# Varying a minibinder against a Flavobacterium TonB domain protein

The target is a TonB C-terminal domain-containing protein from Flavobacterium, possibly just one domain of it.

Target sequence: MLITTISFAQTESQVNREETRTVEDKMEATQRIVDYENEIFRDGSIEINPEYPGGPEAVDTYLKKKIKVSKEELEKQGNKKIYAQFVIEKNGSLSDIKVLNSSSTELSEEFTKALKKMPKWKPAKQNNQIVRSSYILVFKPNTN

The site spans strands carrying the target's Y83, Q85 and I136, along with loops that include E39 to S45, G78 to K81, L100, N101 and K140. The binder has 90 residues and meets the site mainly through helices 2 and 3.

Starting binder: LHIMRKVLAAGLNPLSPDELDQLFVDLVEEINEYEEKLGINLDDDEEMITKLYPRMQYASDHNDVKAFQKHMRKFKKQVREIIKSVKAAQ

In silico complex, binder last:
Amino acid sequence: MLITTISFAQTESQVNREETRTVEDKMEATQRIVDYENEIFRDGSIEINPEYPGGPEAVDTYLKKKIKVSKEELEKQGNKKIYAQFVIEKNGSLSDIKVLNSSSTELSEEFTKALKKMPKWKPAKQNNQIVRSSYILVFKPNTN
Amino acid sequence: LHIMRKVLAAGLNPLSPDELDQLFVDLVEEINEYEEKLGINLDDDEEMITKLYPRMQYASDHNDVKAFQKHMRKFKKQVREIIKSVKAAQ
């Protein structure tokens, strides 16, 4: 009787320790997933780079179609290169859009609007996981 | 060449994110001015902006001094090549 009681108490204690270890392991794995969720990967550290469907030509075509500025404003740009930086989210949407160099208010606003409405990108991958990434885009308004 | 020479005169210590962003904005504007004025295309500067700048941002955000200095050295090398191209076109 007494030996049986001790054995049951030991068994329950061992099961509780294993359950506690399993909970701690799940919490650590969850924290690693959250860390990947929050991290923004940048070029030079990415195994599979993000990609717009149809590649650089499709990006250029989209921007030239969607950015609506006056003919006068377009002529003022000449051969200027305009850079925008943004985050490509895990779902392929763009966030944190910033036009990097100074341009006209009209062009900067239209560029931002076009990027906000962009079709979803294929997101970056690292270690077989979809990750958030930073991307810098060059736009040349007057080149074909 | 004011901004480009400012970049070359700078040390290798990490810049804050805001300082780095402002430096790149000023540099891109100066490069655009020379490209338009001289009728040249410095396509090699696009890789400097699209690749080196994000690597420097990453190093700054993570306080990775060695990585920042490595990328800053490459950045300065590219700026020197741009200056050579500008002078050759003048």

All structures and binding effects here are computed, not measured. Each step mutates the parent sequence, meaning the best design so far.

## 1. P54Q

Does P54Q help or harm binding?

It is predicted to help. In helix 3, the proline rests against the target's R42 and I136, while glutamine keeps only I136. Elsewhere, the binder gains contacts with target S45, Y83 and N101 and loses three polar links to K81. Proline lacks the backbone NH that helices use for hydrogen bonding, so replacing it may let the helix settle better. Q54 is carried forward.

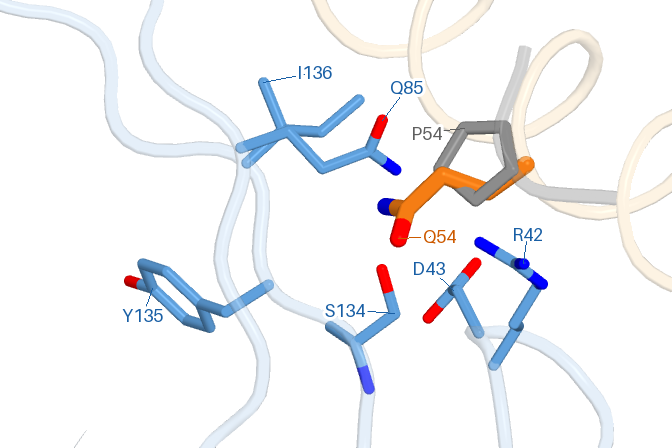
P54Q, with the old side chain gray, the new one orange, and target R42, D43, Q85, S134, Y135 and I136 blue. Only one of the repeated predictions is pictured each time, with dashes for its possible hydrogen bonds; the text follows the consensus of the predictions, so the two can differ.

## 2. A10V

How does A10V affect the thermodynamic favourability of binding?

It is essentially unaffected in the model. Neither side chain at this loop position makes lasting contact with the target. Binder Q54 gains a hydrogen bond to the backbone of target S134, without evident benefit. The parent sequence stays.

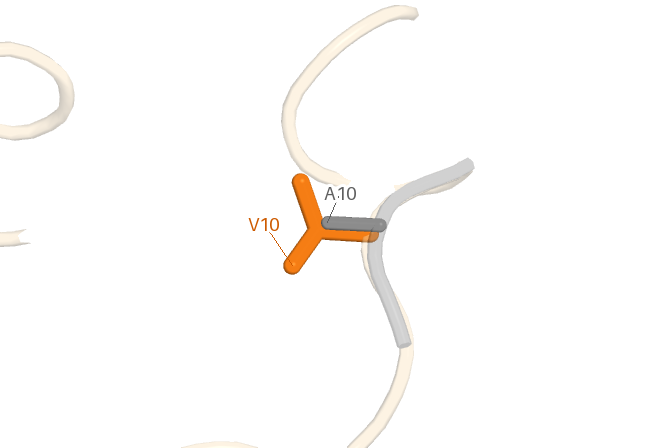
A10V, with no target residue near enough to draw.

## 3. E29N

Would the E29N variant bind more weakly than the parent sequence, or more strongly?

More strongly, the prediction says. In helix 2, glutamate both touches and hydrogen-bonds to target N101. The shorter, neutral asparagine keeps just the hydrogen bond, so the contacts do not explain the gain. N29 joins the parent sequence.

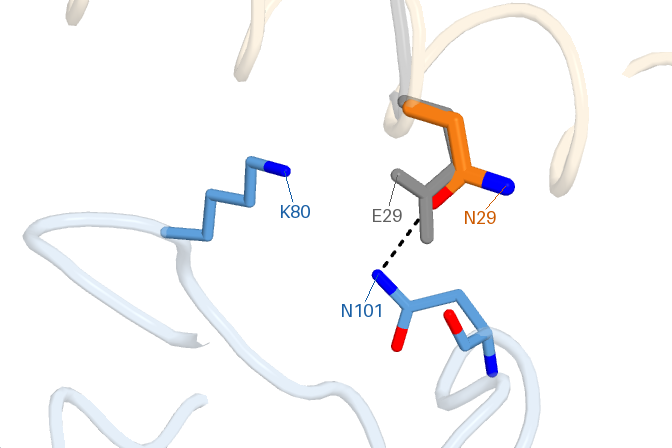
E29N beside target K80 and N101.

## 4. Y53W

What does Y53W do to affinity?

Predicted affinity falls sharply. The helix 3 tyrosine lies against target I136, and tryptophan also reaches Q85 and L100. However, binder F24, Q57 and Y58 lose their packing against target L100, R42 and S45, respectively. The larger ring may make room for itself at the expense of the wider fit. Y53 stays.

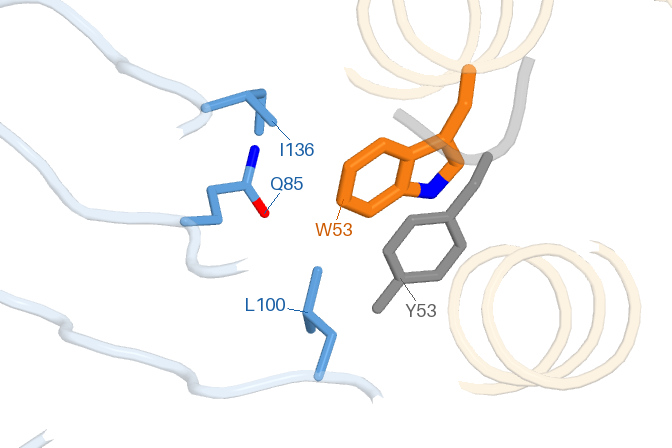
Y53W with target Q85, L100 and I136.

## 5. Q57E

Is Q57E a help or a harm to binding?

A harm, according to the model. This helix 3 glutamine hydrogen-bonds to target R42 and Q85. Glutamate keeps the Q85 bond and forms a salt bridge with R42. That arginine already pairs with binder D61, so a second acid may not repay the cost of shedding its water. Q57 is retained.

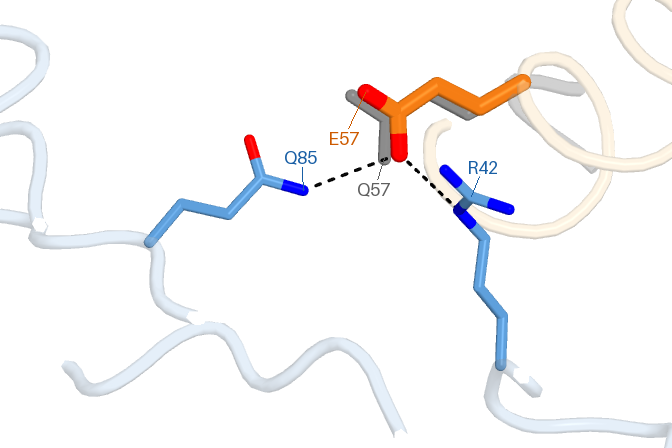
Q57E with target R42 and Q85.

## 6. V28F

What happens to the favourability of binding with V28F?

It drops steeply in the calculation. Valine in helix 2 fits against target Y83 and N101, and phenylalanine exchanges N101 for L100. Binder F24 loses target Y83 and L100, while binder V25 loses N101. The ring is probably too bulky to let this part of the helix sit closely. The mutation is dropped.

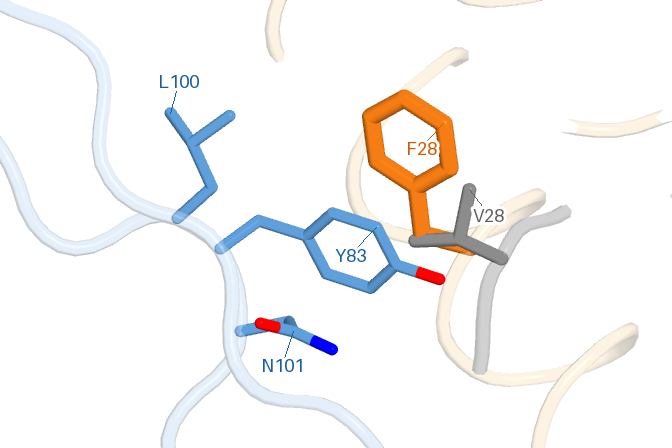
V28F among target Y83, L100 and N101.

## 7. D43R and Y58N

Would a binder with both D43R and Y58N hold the target more weakly or more strongly?

Much more weakly, by prediction. Both positions lie in helix 3. Binder D43 forms salt bridges with target K81 and K140, whereas arginine, positive like them, finds no steady partner. Binder Y58 hydrogen-bonds to target E39 and lies against F41, R42 and S45, of which asparagine keeps only R42.

Binder N32 also trades its bond to the target's K81 backbone for other hydrogen bonds. Either mutation could be responsible, and neither is kept.

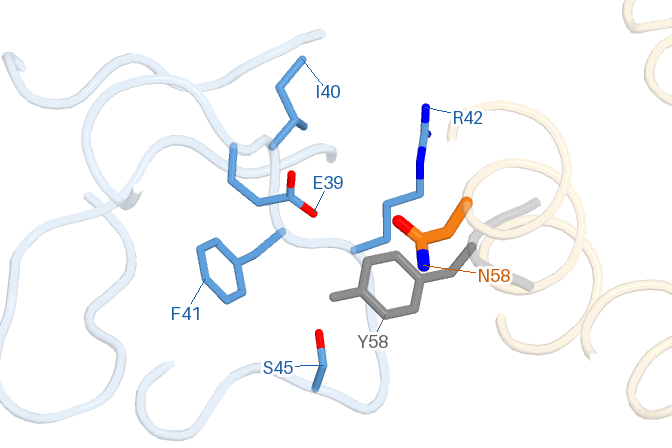
Y58N with target E39, I40, F41, R42 and S45.

## 8. N32D

How does affinity respond to N32D?

Computed affinity decreases. From helix 2, asparagine nestles against target K80 and K81 and hydrogen-bonds to the K81 backbone. Aspartate, whose side chain cannot donate such a bond, forms a salt bridge with K81 instead. Binder E35 loses its own bridge to that lysine, and binder D43 loses target K140. The new charge pair seems a poor exchange, and N32 stays.

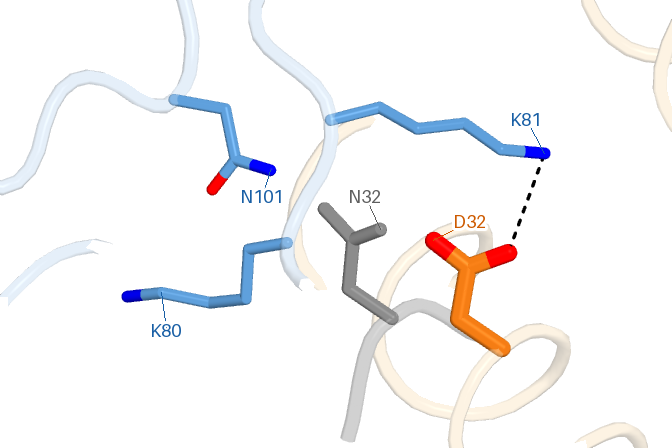
N32D with target K80, K81 and N101.

## 9. N32S and E81K

Do N32S and E81K together help or harm binding?

They are expected to harm it. Serine only grazes target K81, giving up the backbone bond and the contact with K80, and binder V28 loses target N101. The binder's position 81, in helix 4, has no stable target contact before or after. This points toward the short serine as the cause, though the pair does not isolate it. Both are discarded.

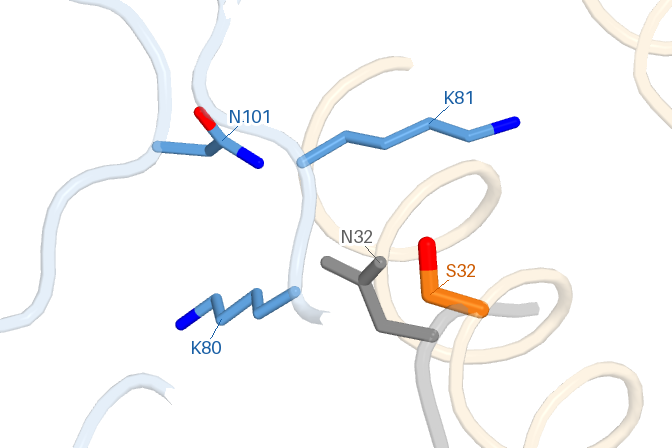
N32S with target K80, K81 and N101.

## 10. D61G

How does D61G change the favourability of binding?

It goes down in the model. The helix 3 aspartate forms a salt bridge with target R42, which glycine cannot replace. Binder Q57 and Y58 also lose packing against target R42 and S45, respectively. The missing charge pair probably matters, and glycine may loosen the helix too. D61 remains.

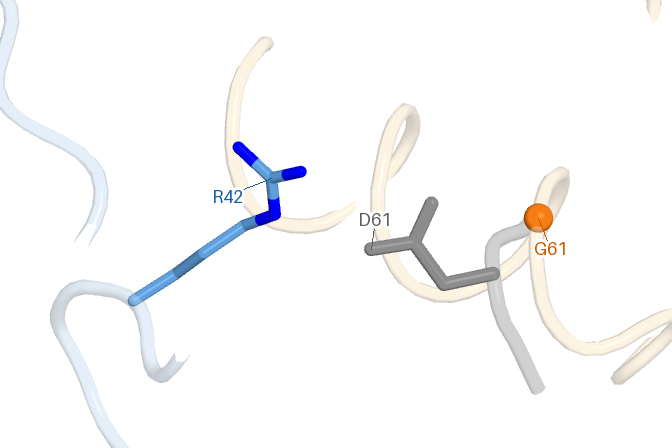
D61G beside target R42.

## 11. Q54D

Would Q54D make binding weaker or stronger?

Weaker is the prediction. Like glutamine, aspartate at this helix 3 position touches target I136. It adds a salt bridge to R42 and a bond to the backbone of target D43, but binder Y58 loses target S45 and binder H62 loses target E39. As at position 57, an extra acid near R42 may cost more than it returns. Q54 stays.

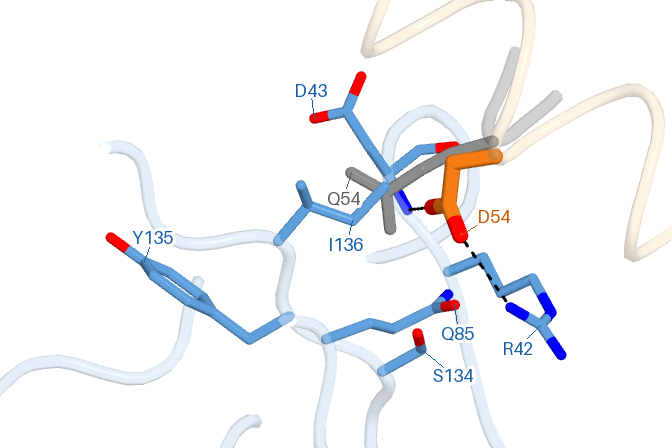
Q54D with target R42, D43, Q85, S134, Y135 and I136.

## 12. V28M

What is the effect of V28M on affinity?

Modelled affinity decreases greatly. Methionine keeps valine's contact with target Y83 but not N101, and binder F24 loses Y83. Phenylalanine here loses these contacts too, suggesting that this spot on helix 2 needs a compact shape as well as hydrophobicity. The parent sequence is unchanged.

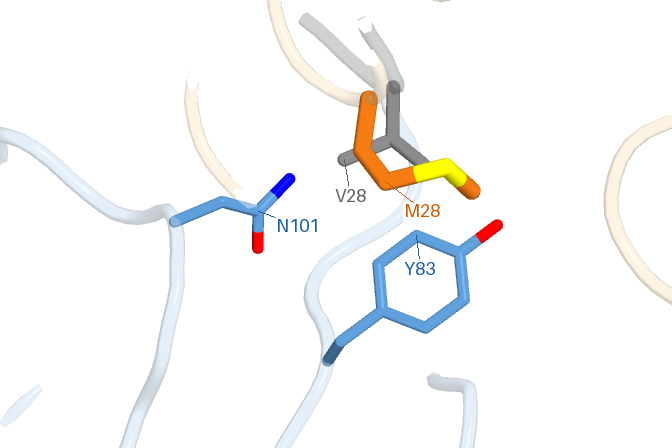
V28M with target Y83 and N101.

## 13. V28I and E46A

Does combining V28I with E46A help or harm binding?

It helps, in the prediction. In helix 2, isoleucine preserves valine's contacts with target Y83 and N101, adding one carbon while still branching next to the backbone. In helix 3, alanine gives up glutamate's salt bridge to target K81 and hydrogen bond to Y83, and only brushes both.

Isoleucine may fill the space better, or alanine may avoid the cost of partly burying a charge. Their contributions cannot be separated, and both enter the parent sequence.

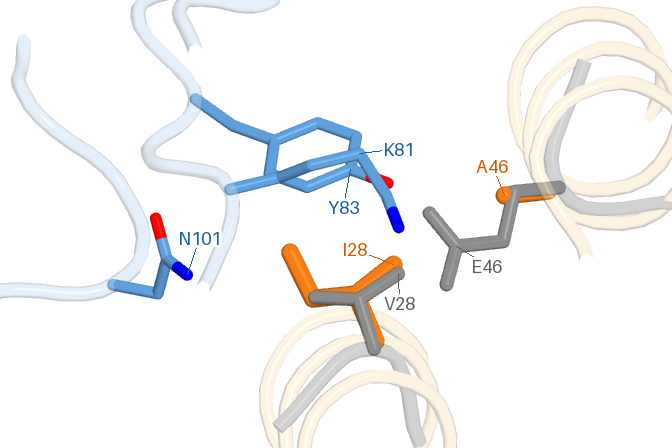
V28I and E46A with target K81, Y83 and N101.

## 14. N29G and Y53Q

How is the favourability of binding affected by N29G with Y53Q?

It is computed to go down. Glycine in helix 2 removes the hydrogen bond to target N101, and glutamine in helix 3 scarcely reaches target I136, where tyrosine rests. Binder F24 picks up I136, but binder V25 loses target L100 and N101, and binder Q57 loses its hydrogen bond to R42. Either mutation could account for the decline, and neither is kept.

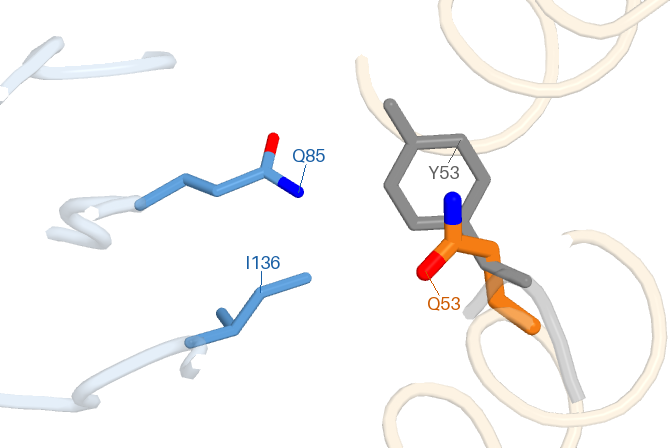
Y53Q with target Q85 and I136.

## 15. A46S

Would the A46S variant bind more weakly or more strongly than the parent sequence?

Probably neither, as the predictions are roughly equal. Both small side chains in helix 3 make only glancing contact with target K81 and Y83, and serine's hydroxyl gains no steady bond to the target. A46 stays.

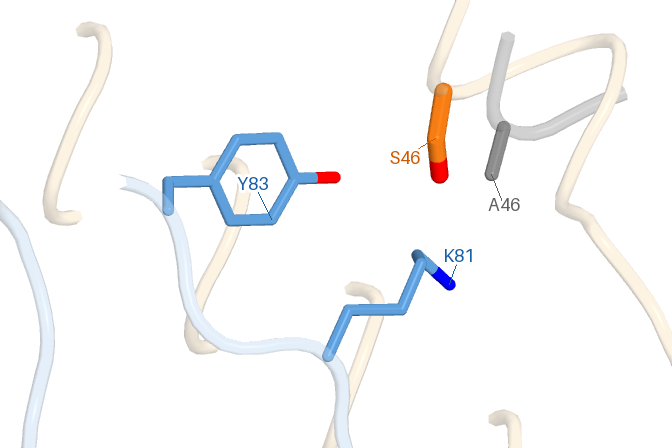
A46S with target K81 and Y83.

## 16. N32Y

What does N32Y mean for affinity?

Predicted affinity decreases. Tyrosine still leans on target K80 but loses K81, including the backbone hydrogen bond. Along helix 2, binder N29, E35 and E36 lose their polar links to target N101, K81 and N79, respectively. Aspartate, serine and tyrosine all lack that backbone bond, which suggests that asparagine's length and amide suit the position. N32 is retained.

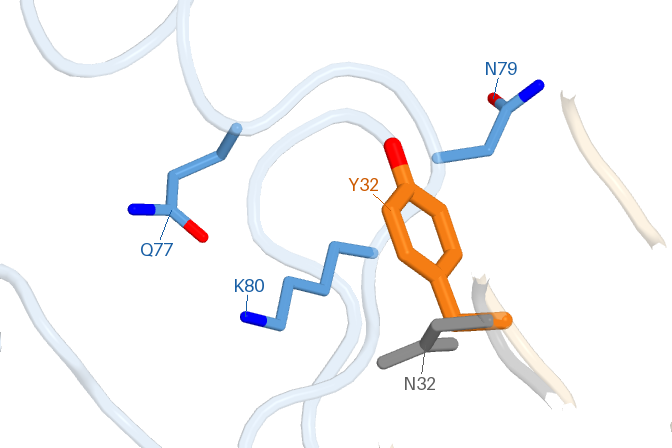
N32Y, with the old binder laid onto the new pose, near target Q77, N79 and K80.

## 17. D43N

Does the binder mutation D43N help or harm binding?

Neither, really, in the model. In helix 3, salt bridges to target K81 and K140 give way to a hydrogen bond with K81. The bridges may be worth little more than this neutral contact, as is common where water competes for charges. The parent sequence stays.

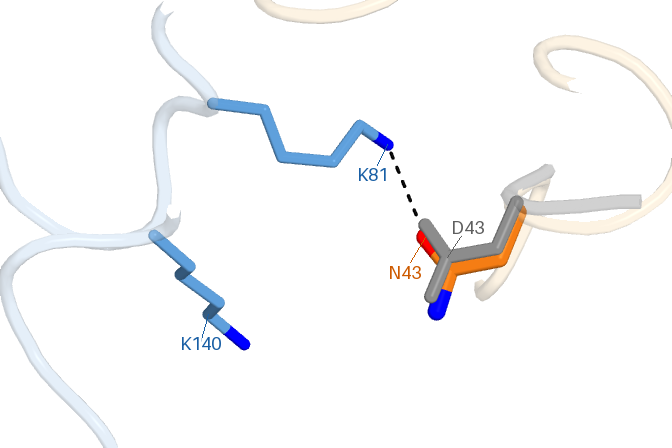
D43N with target K81 and K140.

## The best design and what the target wants

The best design carries P54Q, E29N, V28I and E46A. It is predicted to bind far better than the start, and its interface is modelled with confidence.

Final binder: LHIMRKVLAAGLNPLSPDELDQLFVDLINEINEYEEKLGINLDDDAEMITKLYQRMQYASDHNDVKAFQKHMRKFKKQVREIIKSVKAAQ

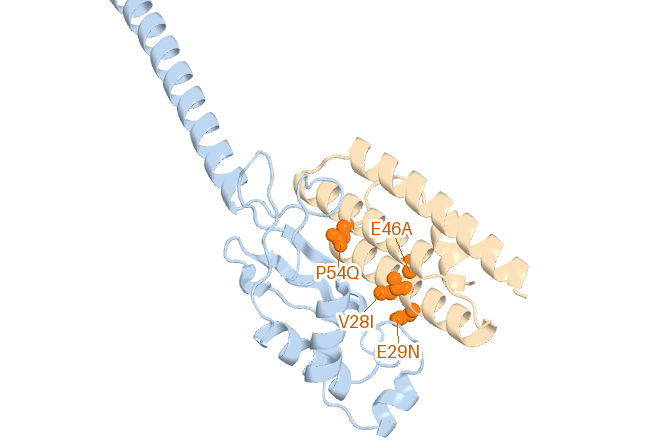
The whole final complex, with the target pale blue, the binder pale orange and side chains that differ from the start as orange spheres.

On binder helix 2, the predictions favor a hydrophobic patch of F24, V25 and I28 against the target's Y83, L100 and N101. Position 28 suits a compact, branched side chain, with isoleucine's advantage seen only alongside E46A. Asparagine is favored at binder position 29, bonding to target N101, and at 32, bonding to the K81 backbone.

On helix 3, they favor Y53 and Q54 against target I136, a neutral Q57 between target R42 and Q85, and an acidic D61 paired with R42. Binder Y58 covers the target loop from E39 to S45, though its contribution is never tested alone. Position 43 accepts aspartate or asparagine, and 46 accepts alanine or serine.

The predictions argue against long or aromatic side chains at binder position 28, tryptophan at 53, proline at 54, glycine at 61, and acids at 32, 54 or 57. Each of those acids makes a new salt bridge yet lowers predicted affinity, so preserving close packing and well-placed amides looks more useful here than adding charge pairs.